Designing a minibinder against UPF0235 protein RAS1_40680

The target is UPF0235 protein RAS1_40680, from Planctomycetota.

Target sequence: MTLDCLQLTESPAGVEFQIKVVPGASRDRVAGVLGTALKIAVSAPPEAGKANAAIIELLAARLAVRRKDVEIVSGHTQARKRIRVAGVSAVEVRQRLRQSDG

Starting binder: SEEEERALFGPPGTPAHRTMLWQQEFYNDRREERNEPPLSRSEFAELMGRLFREGEIDNLADWLIEQ

Computed backbone of the complex, before any changes:
Amino acid sequence: MTLDCLQLTESPAGVEFQIKVVPGASRDRVAGVLGTALKIAVSAPPEAGKANAAIIELLAARLAVRRKDVEIVSGHTQARKRIRVAGVSAVEVRQRLRQSDG
Amino acid sequence: SEEEERALFGPPGTPAHRTMLWQQEFYNDRREERNEPPLSRSEFAELMGRLFREGEIDNLADWLIEQ
């Protein structure tokens, strides 16, 4: 997975990046990069926070952080969202996103 | 047509309709990366209907994420 174009912003609060979400997929997964954003598929529909909860679960597991460490900071009702992850560096985020897991 | 759109994507305000809107947004972001104009809702609906009719896709989201 090529992550060269993925834009990560590091701050004292953690690492921020954009995601672009496709709901209705057969399974949840991180699927690479689109532009400067991370592509994410989720099976959950975009209703009653279901898609957002699935995104938080997926990213927490992939980045080896707790769910409370993952925050959607903007775009709660849109496919394009901004994410903040506490407790990790940009280097760690890139490393963990590059790891293959099924 | 408007009737075909509603049949494929459901009435406005439903979960199915919201799913389609996010999927359209995603696809148009991909088109922007390719310097292609965005598809309108009716154009997107027509493309998706054609893909299903021609047997090219079983799940639109799975197809979209790979584009």

All structures and binding outcomes here are computed predictions, not experimental measurements.

Q: In the binder's helix 2, Leu21 has no lasting target contact, while Arg30 rests against target Leu34. What do Leu21Arg and Arg30Phe do?

A: Predicted binding is improved, and this mutant becomes the parent sequence. Arg21 finds no steady partner, and Phe30 still meets Leu34. A nonpolar ring probably suits that leucine better than a charged group, though either substitution could be responsible.

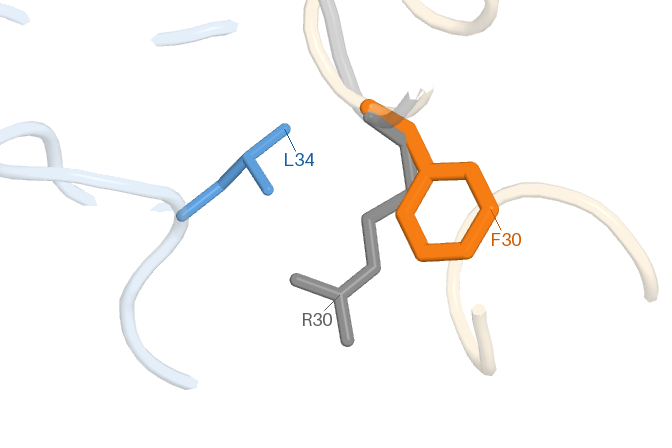
Arg30Phe beside target Leu34, with the old side chain gray, the new one orange and target residues blue. In every panel, a dashed line is a polar contact in that particular model; the discussion ignores those that don't recur across predictions.

Q: On the same helix, Arg18 touches target Pro46 and hydrogen-bonds to its backbone, while Gln24 lacks a steady contact. How do Arg18Ile and Gln24Leu fare?

A: The pair is computed to be favorable and is carried forward. Ile18 stays against Pro46 without the hydrogen bond, suggesting that nonpolar contact suffices there. Leu24 remains off the interface.

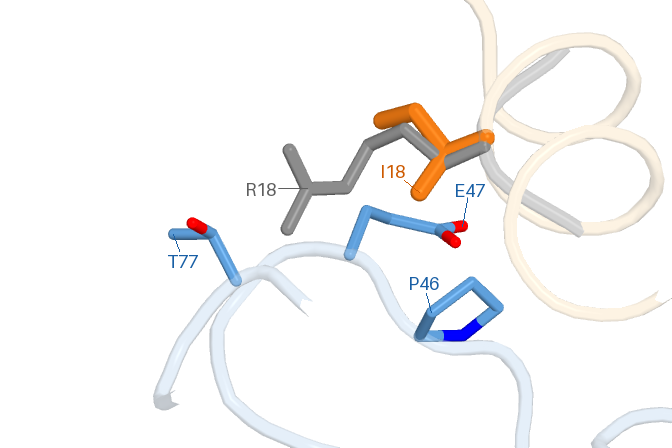
Arg18Ile with target Pro46, Glu47 and Thr77.

Q: Binder Ile18 and Thr19 both lean on target Pro46. What follows from Ile18Ala and Thr19Trp?

A: Predicted affinity is lower, so the parent sequence stays. Ala18 only grazes Pro46, while Trp19 reaches target Gly24, Pro45 and Pro46. Binder Glu25 and Asp29 lose contacts with target Arg80, including Glu25's salt bridge, perhaps because the bulky ring displaces the helix.

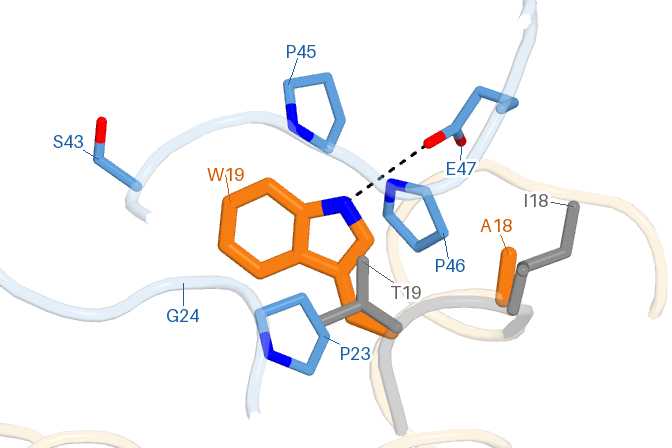
Thr19Trp and Ile18Ala near target Gly24, Pro45 and Pro46.

Q: Binder Glu25 hydrogen-bonds to the backbone of target Ala79 and Arg80 and forms a salt bridge with Arg80. Asn59, in a binder loop, bonds to target Gly24's backbone. What about Glu25Gln with Asn59Ser?

A: Predicted binding is essentially unchanged, and neither is kept. Gln25 retains the backbone bonds without the salt bridge, and Ser59 lets go of the target. Neither lost interaction seems essential, although opposing effects could cancel.

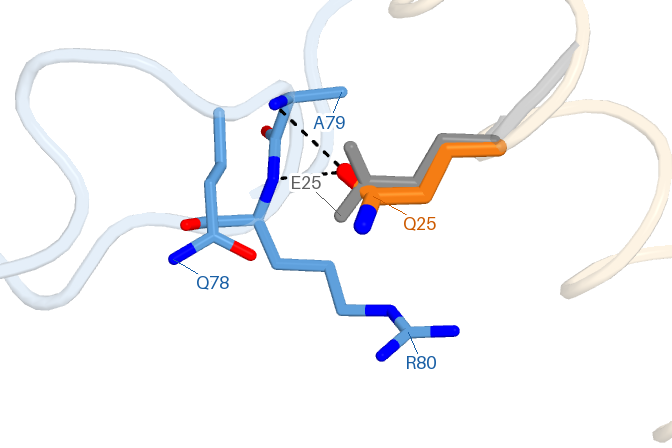
Glu25Gln with target Gln78, Ala79 and Arg80.

Q: In the current parent sequence, Arg21 hydrogen-bonds to target Thr77's backbone. Ile65, in helix 4, nestles against target Val22, Ala31, Lys39 and Ala41, its backbone bonding to Lys39. What do Arg21Leu and Ile65Leu bring?

A: They are expected to hurt and are dropped. Both hydrogen bonds disappear, and Leu65 misses Ala31. Isoleucine's branching may fit these target strands better, but losing Arg21 could also matter.

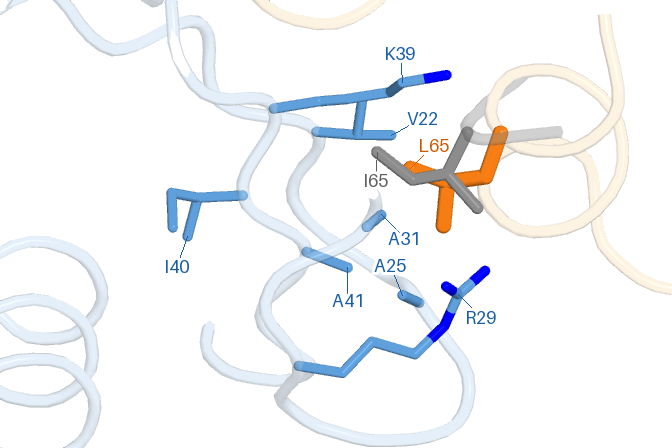
Ile65Leu among target Val22, Ala31, Lys39 and Ala41.

Q: Binder Thr19 touches target Pro46, and Ala61 in helix 4 lies against the target loop at Gly24 and Ala25. How does a mutant with Thr19Met and Ala61Leu compare?

A: It is far inferior by the score and is discarded. Met19 adds target Pro23 and Gly24, but Leu61 merely brushes Val22 and Gly24. Binder Asn59 and Asp62 lose their hydrogen bonds to target Gly24 and Ser26, as though added bulk pushes the binder off this loop.

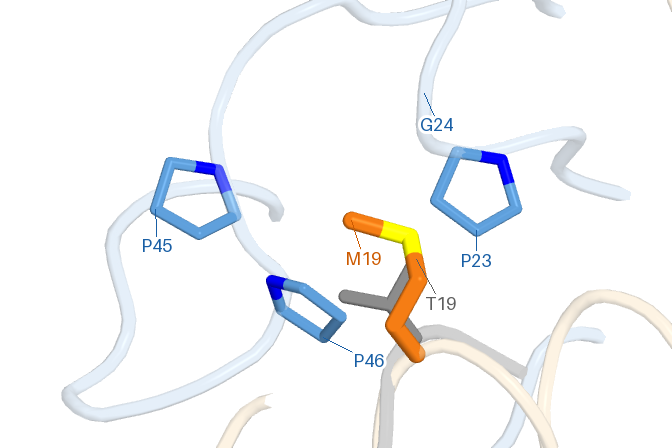
Thr19Met with target Pro23, Gly24, Pro45 and Pro46.

Q: Binder Trp22, in helix 2, sits among target Val21, Pro23, Pro46, Ala51, Thr77, Gln78, Ala79 and Lys81, hydrogen-bonding to Thr77's backbone. Its neighbor Gln23 bonds to Pro23's backbone. What happens with Trp22Leu and Gln23Glu?

A: Predicted binding is reduced, and the parent sequence stands. Leu22 keeps only Pro23, Gln78 and Ala79, while Glu23 shifts to target Val22, and both hydrogen bonds go. Leucine probably underfills the site, and charged glutamate cannot donate a hydrogen bond to a backbone carbonyl.

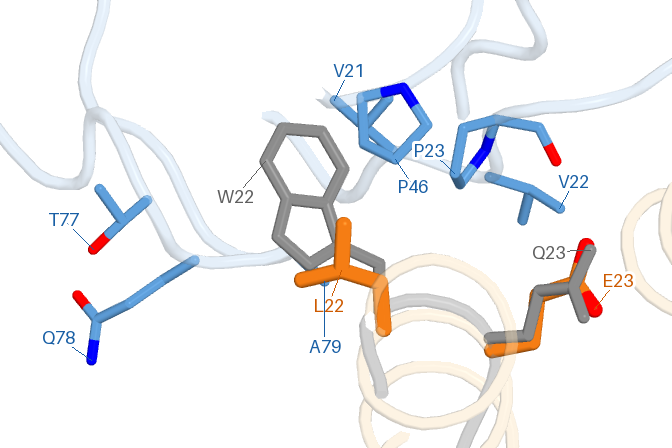
Trp22Leu and Gln23Glu near target Val22, Pro23, Gln78 and Ala79.

Q: Binder Leu64 and Ile65 share target Val22, with Ile65 also reaching Ala31, Lys39 and Ala41. What is the effect of Leu64Tyr and Ile65Val?

A: The pair is computed to be strongly unfavorable and is rejected. The mutant cannot be placed reliably on the target, so contacts offer no explanation.

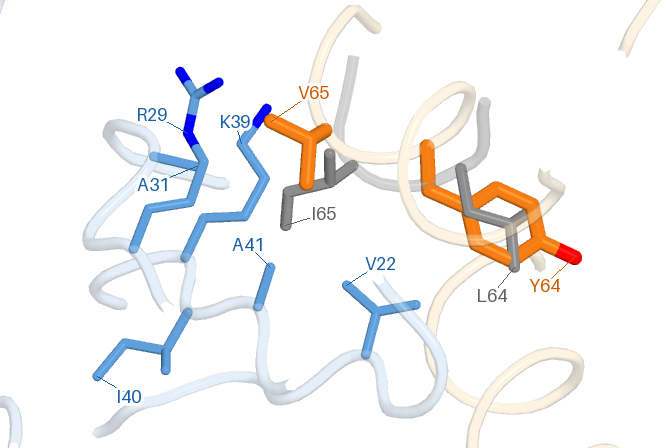
Ile65Val and Leu64Tyr with target Val22, Ala31, Lys39 and Ala41.

Q: Binder Gln23 bonds to target Pro23's backbone, and Glu25 engages target Ala79 and Arg80. Where do Gln23His and Glu25Gln lead?

A: Predicted affinity is higher, giving a new parent sequence. His23 preserves the Pro23 bond. Gln25 keeps its backbone bonds and trades the salt bridge for a hydrogen bond to target Gln78. That bond may help, but Glu25Gln alongside Asn59Ser shows neither the bond nor a gain, so context seems to matter.

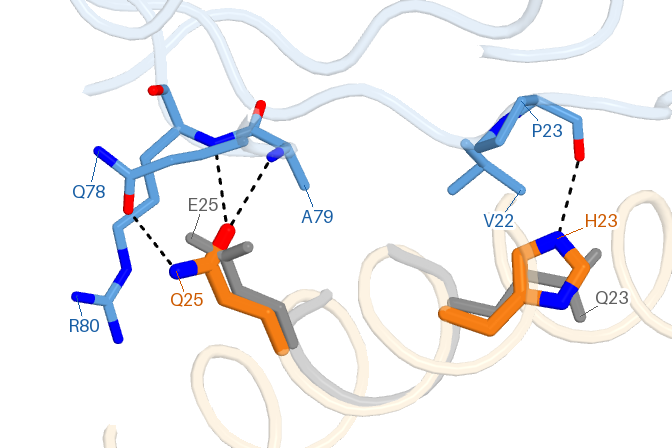
Glu25Gln and Gln23His with target Pro23, Gln78, Ala79 and Arg80.

Q: Along helix 2, Pro15 touches target Glu47 and Phe30 touches target Leu34. What do Pro15Val and Phe30Trp do?

A: Predicted binding is about the same, and neither is adopted. Both new residues keep the same partners, so the larger ring apparently finds nothing extra to hold.

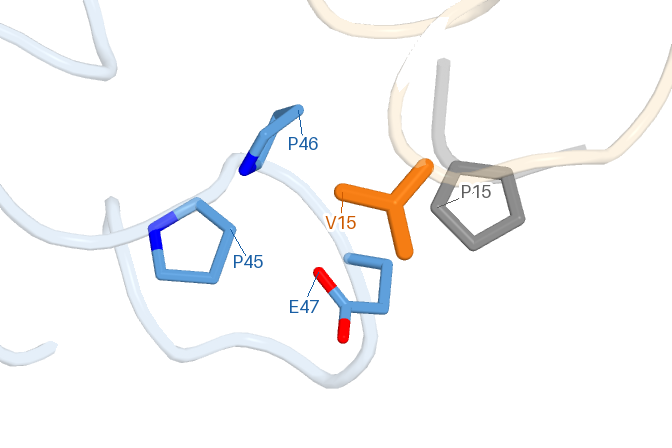
Pro15Val beside target Pro45, Pro46 and Glu47.

Q: Binder Trp22 fills the site around target Pro23, and Phe26, a turn along, meets target Lys20, Val22, Leu34 and Lys39. How about Trp22Ser with Phe26Trp?

A: Predicted affinity is much lower, so both are abandoned. Ser22 touches only Pro23, and binder Asp29 loses its salt bridge to Lys20. Trp26 adds target Val21, which apparently cannot make up for the vacated site.

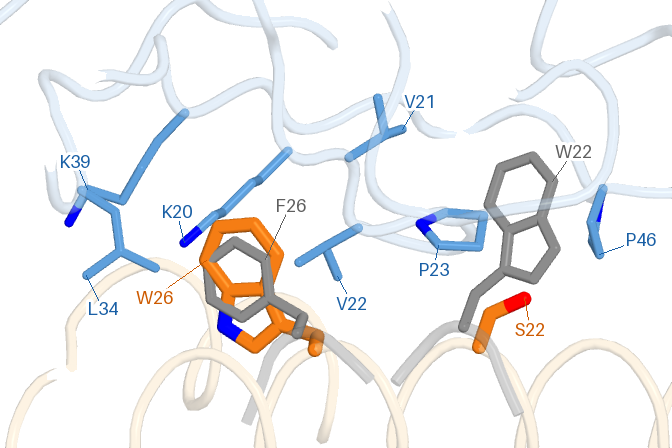
Trp22Ser and Phe26Trp with target Lys20, Val21, Pro23 and Leu34.

Q: Binder Gln25 bonds to target Gln78, Ala79 and Arg80, while Phe26 covers target Lys20, Val22, Leu34 and Lys39. What comes of Gln25Glu and Phe26Ile?

A: The mutant is roughly level by the score and is not retained. Glu25 loses the hydrogen bonds, and Ile26 exchanges Leu34 and Lys39 for Ala79. Binder Asp29 and Phe30 pick up Leu34 and Lys39 respectively, which may compensate, though the contacts do not fully explain the tie.

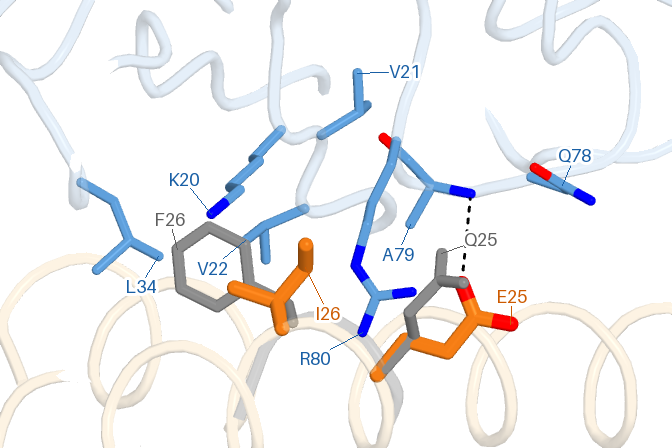
Phe26Ile and Gln25Glu near target Lys20, Val22, Ala79 and Arg80.

Q: Neither Glu56, in a binder loop, nor Leu60, in helix 4, touches the target consistently. How do Glu56Lys and Leu60Ile fare?

A: They are expected to help, and both join the parent sequence. Neither gains a steady contact, but binder Ile65 now also reaches target Ile40. The effect may be indirect, through how helix 4 settles.

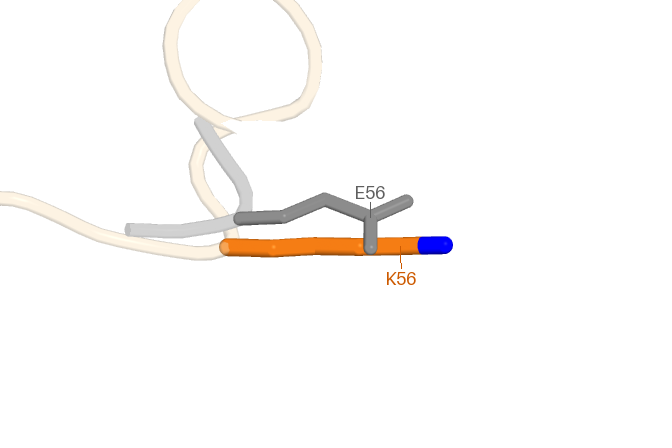
Glu56Lys, with no target residue near enough to be drawn.

Q: Binder Asp29 lies against target Lys20 and Arg80, forming salt bridges with both, and Leu64 rests on target Val22. What follows from Asp29Glu and Leu64Val?

A: Predicted binding is sharply reduced, and the pair is dropped. Glu29 keeps the salt bridges but no longer lies against Arg80, binder Gln25 loses its hold on Arg80, and Val64 scarcely reaches Val22. Length seems to matter even when charge and hydrophobic character are preserved.

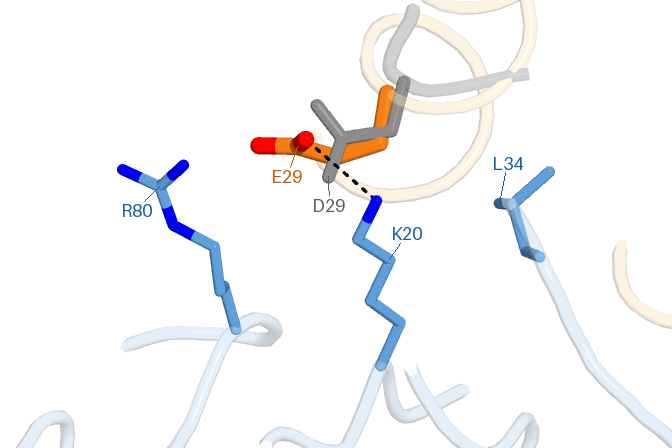
Asp29Glu with target Lys20, Leu34 and Arg80.

Q: Binder Trp22 spans the site lined by target Pro23, Pro46 and Thr77, and Ala61 adjoins target Gly24 and Ala25. What about Trp22Leu with Ala61Lys?

A: This mutant is computed to be highly unfavorable and is set aside. Leu22 covers less of the site and lacks the Thr77 bond. Lys61 adds target Val22, but binder Ile18 leaves Pro46 and Gln25 leaves target Arg80. Losing the large ring is a likely cause, possibly compounded by the lysine's bulk.

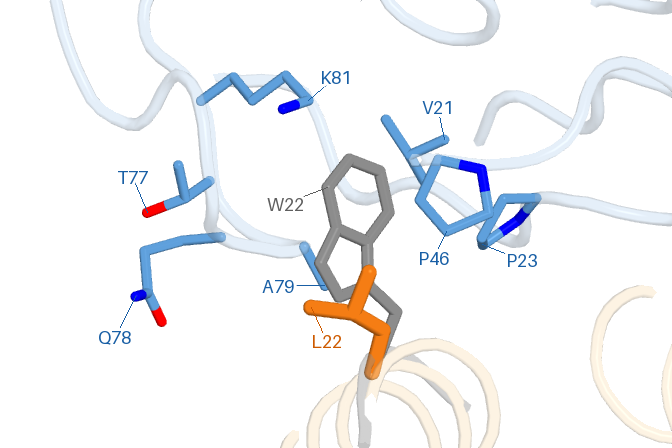
Trp22Leu among target Pro23, Pro46, Thr77, Gln78 and Ala79.

Q: With binder Trp22 bonded to target Thr77 and Phe30 against target Leu34, what do Trp22Phe and Phe30Lys give?

A: Predicted affinity is lower, leaving the parent sequence in place. Lys30 still touches Leu34, but Phe22 loses the hydrogen bond and misses target Val21, Ala51 and Lys81. Tryptophan's size and ring NH plausibly both count, though the charge at position 30 may contribute.

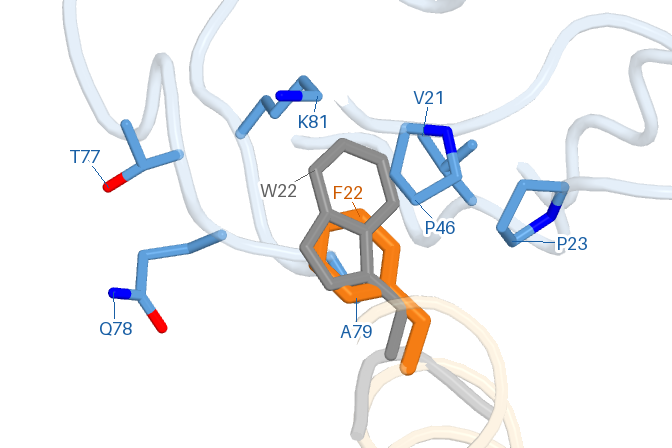
Trp22Phe among target Val21, Pro23, Pro46, Thr77 and Lys81.

Q: Binder Phe26 contacts target Lys20, Val22, Leu34 and Lys39, while Glu32, on the same helix, has no regular target partner. How do Phe26Leu and Glu32Ala compare?

A: The mutant is inferior by the score and is not kept. Ala32 stays uninvolved, Leu26 touches target Lys20, Val21 and Ala79, and binder Gln25 loses its bonds to target Gln78 and Arg80. Since Ile26 is tolerated in another pairing, altered local fit is a likelier reason than a strict need for a ring.

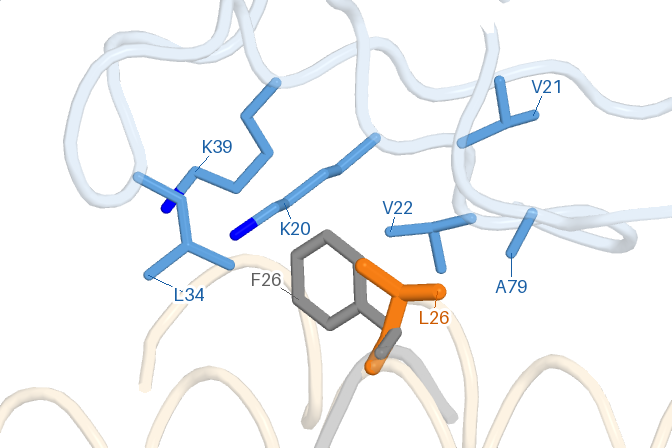
Phe26Leu with target Lys20, Val21, Val22, Leu34, Lys39 and Ala79.

The best design carries Arg18Ile, Leu21Arg, Gln23His, Gln24Leu, Glu25Gln, Arg30Phe, Glu56Lys and Leu60Ile. Its predicted binding is greatly improved over the start, and its interface is modelled with confidence.

Final binder: SEEEERALFGPPGTPAHITMRWHLQFYNDFREERNEPPLSRSEFAELMGRLFREGKIDNIADWLIEQ

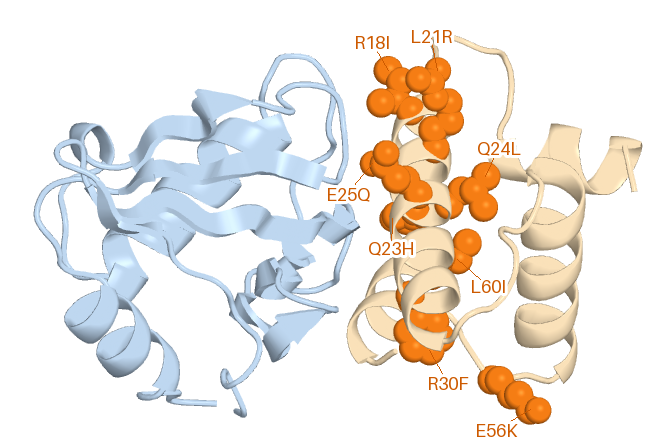
The final complex, with the target pale blue, the binder pale orange and side chains that differ from the start as orange spheres.

So what does this target want? On binder helix 2, the predictions favor tryptophan at 22, filling the site around target Pro23 and Pro46 and bonding to Thr77. They favor hydrogen-bond donors at 23 and 25, with histidine and glutamine the best pair tried, and a short acidic residue at 29 for target Lys20 and Arg80. Nonpolar side chains suit binder positions 18, 26 and 30, against target Pro46, Val22 and Leu34.

On helix 4, the predictions favor a small Ala61 beside the target loop, Asp62 bonded to target Ser26, and Leu64 and Ile65 against the target strands. They argue against shrinking Trp22, adding bulk at 19 or 61, or assuming that similar residues are interchangeable at 29, 64 and 65. Because the substitutions come in pairs, each single-position preference remains an inference.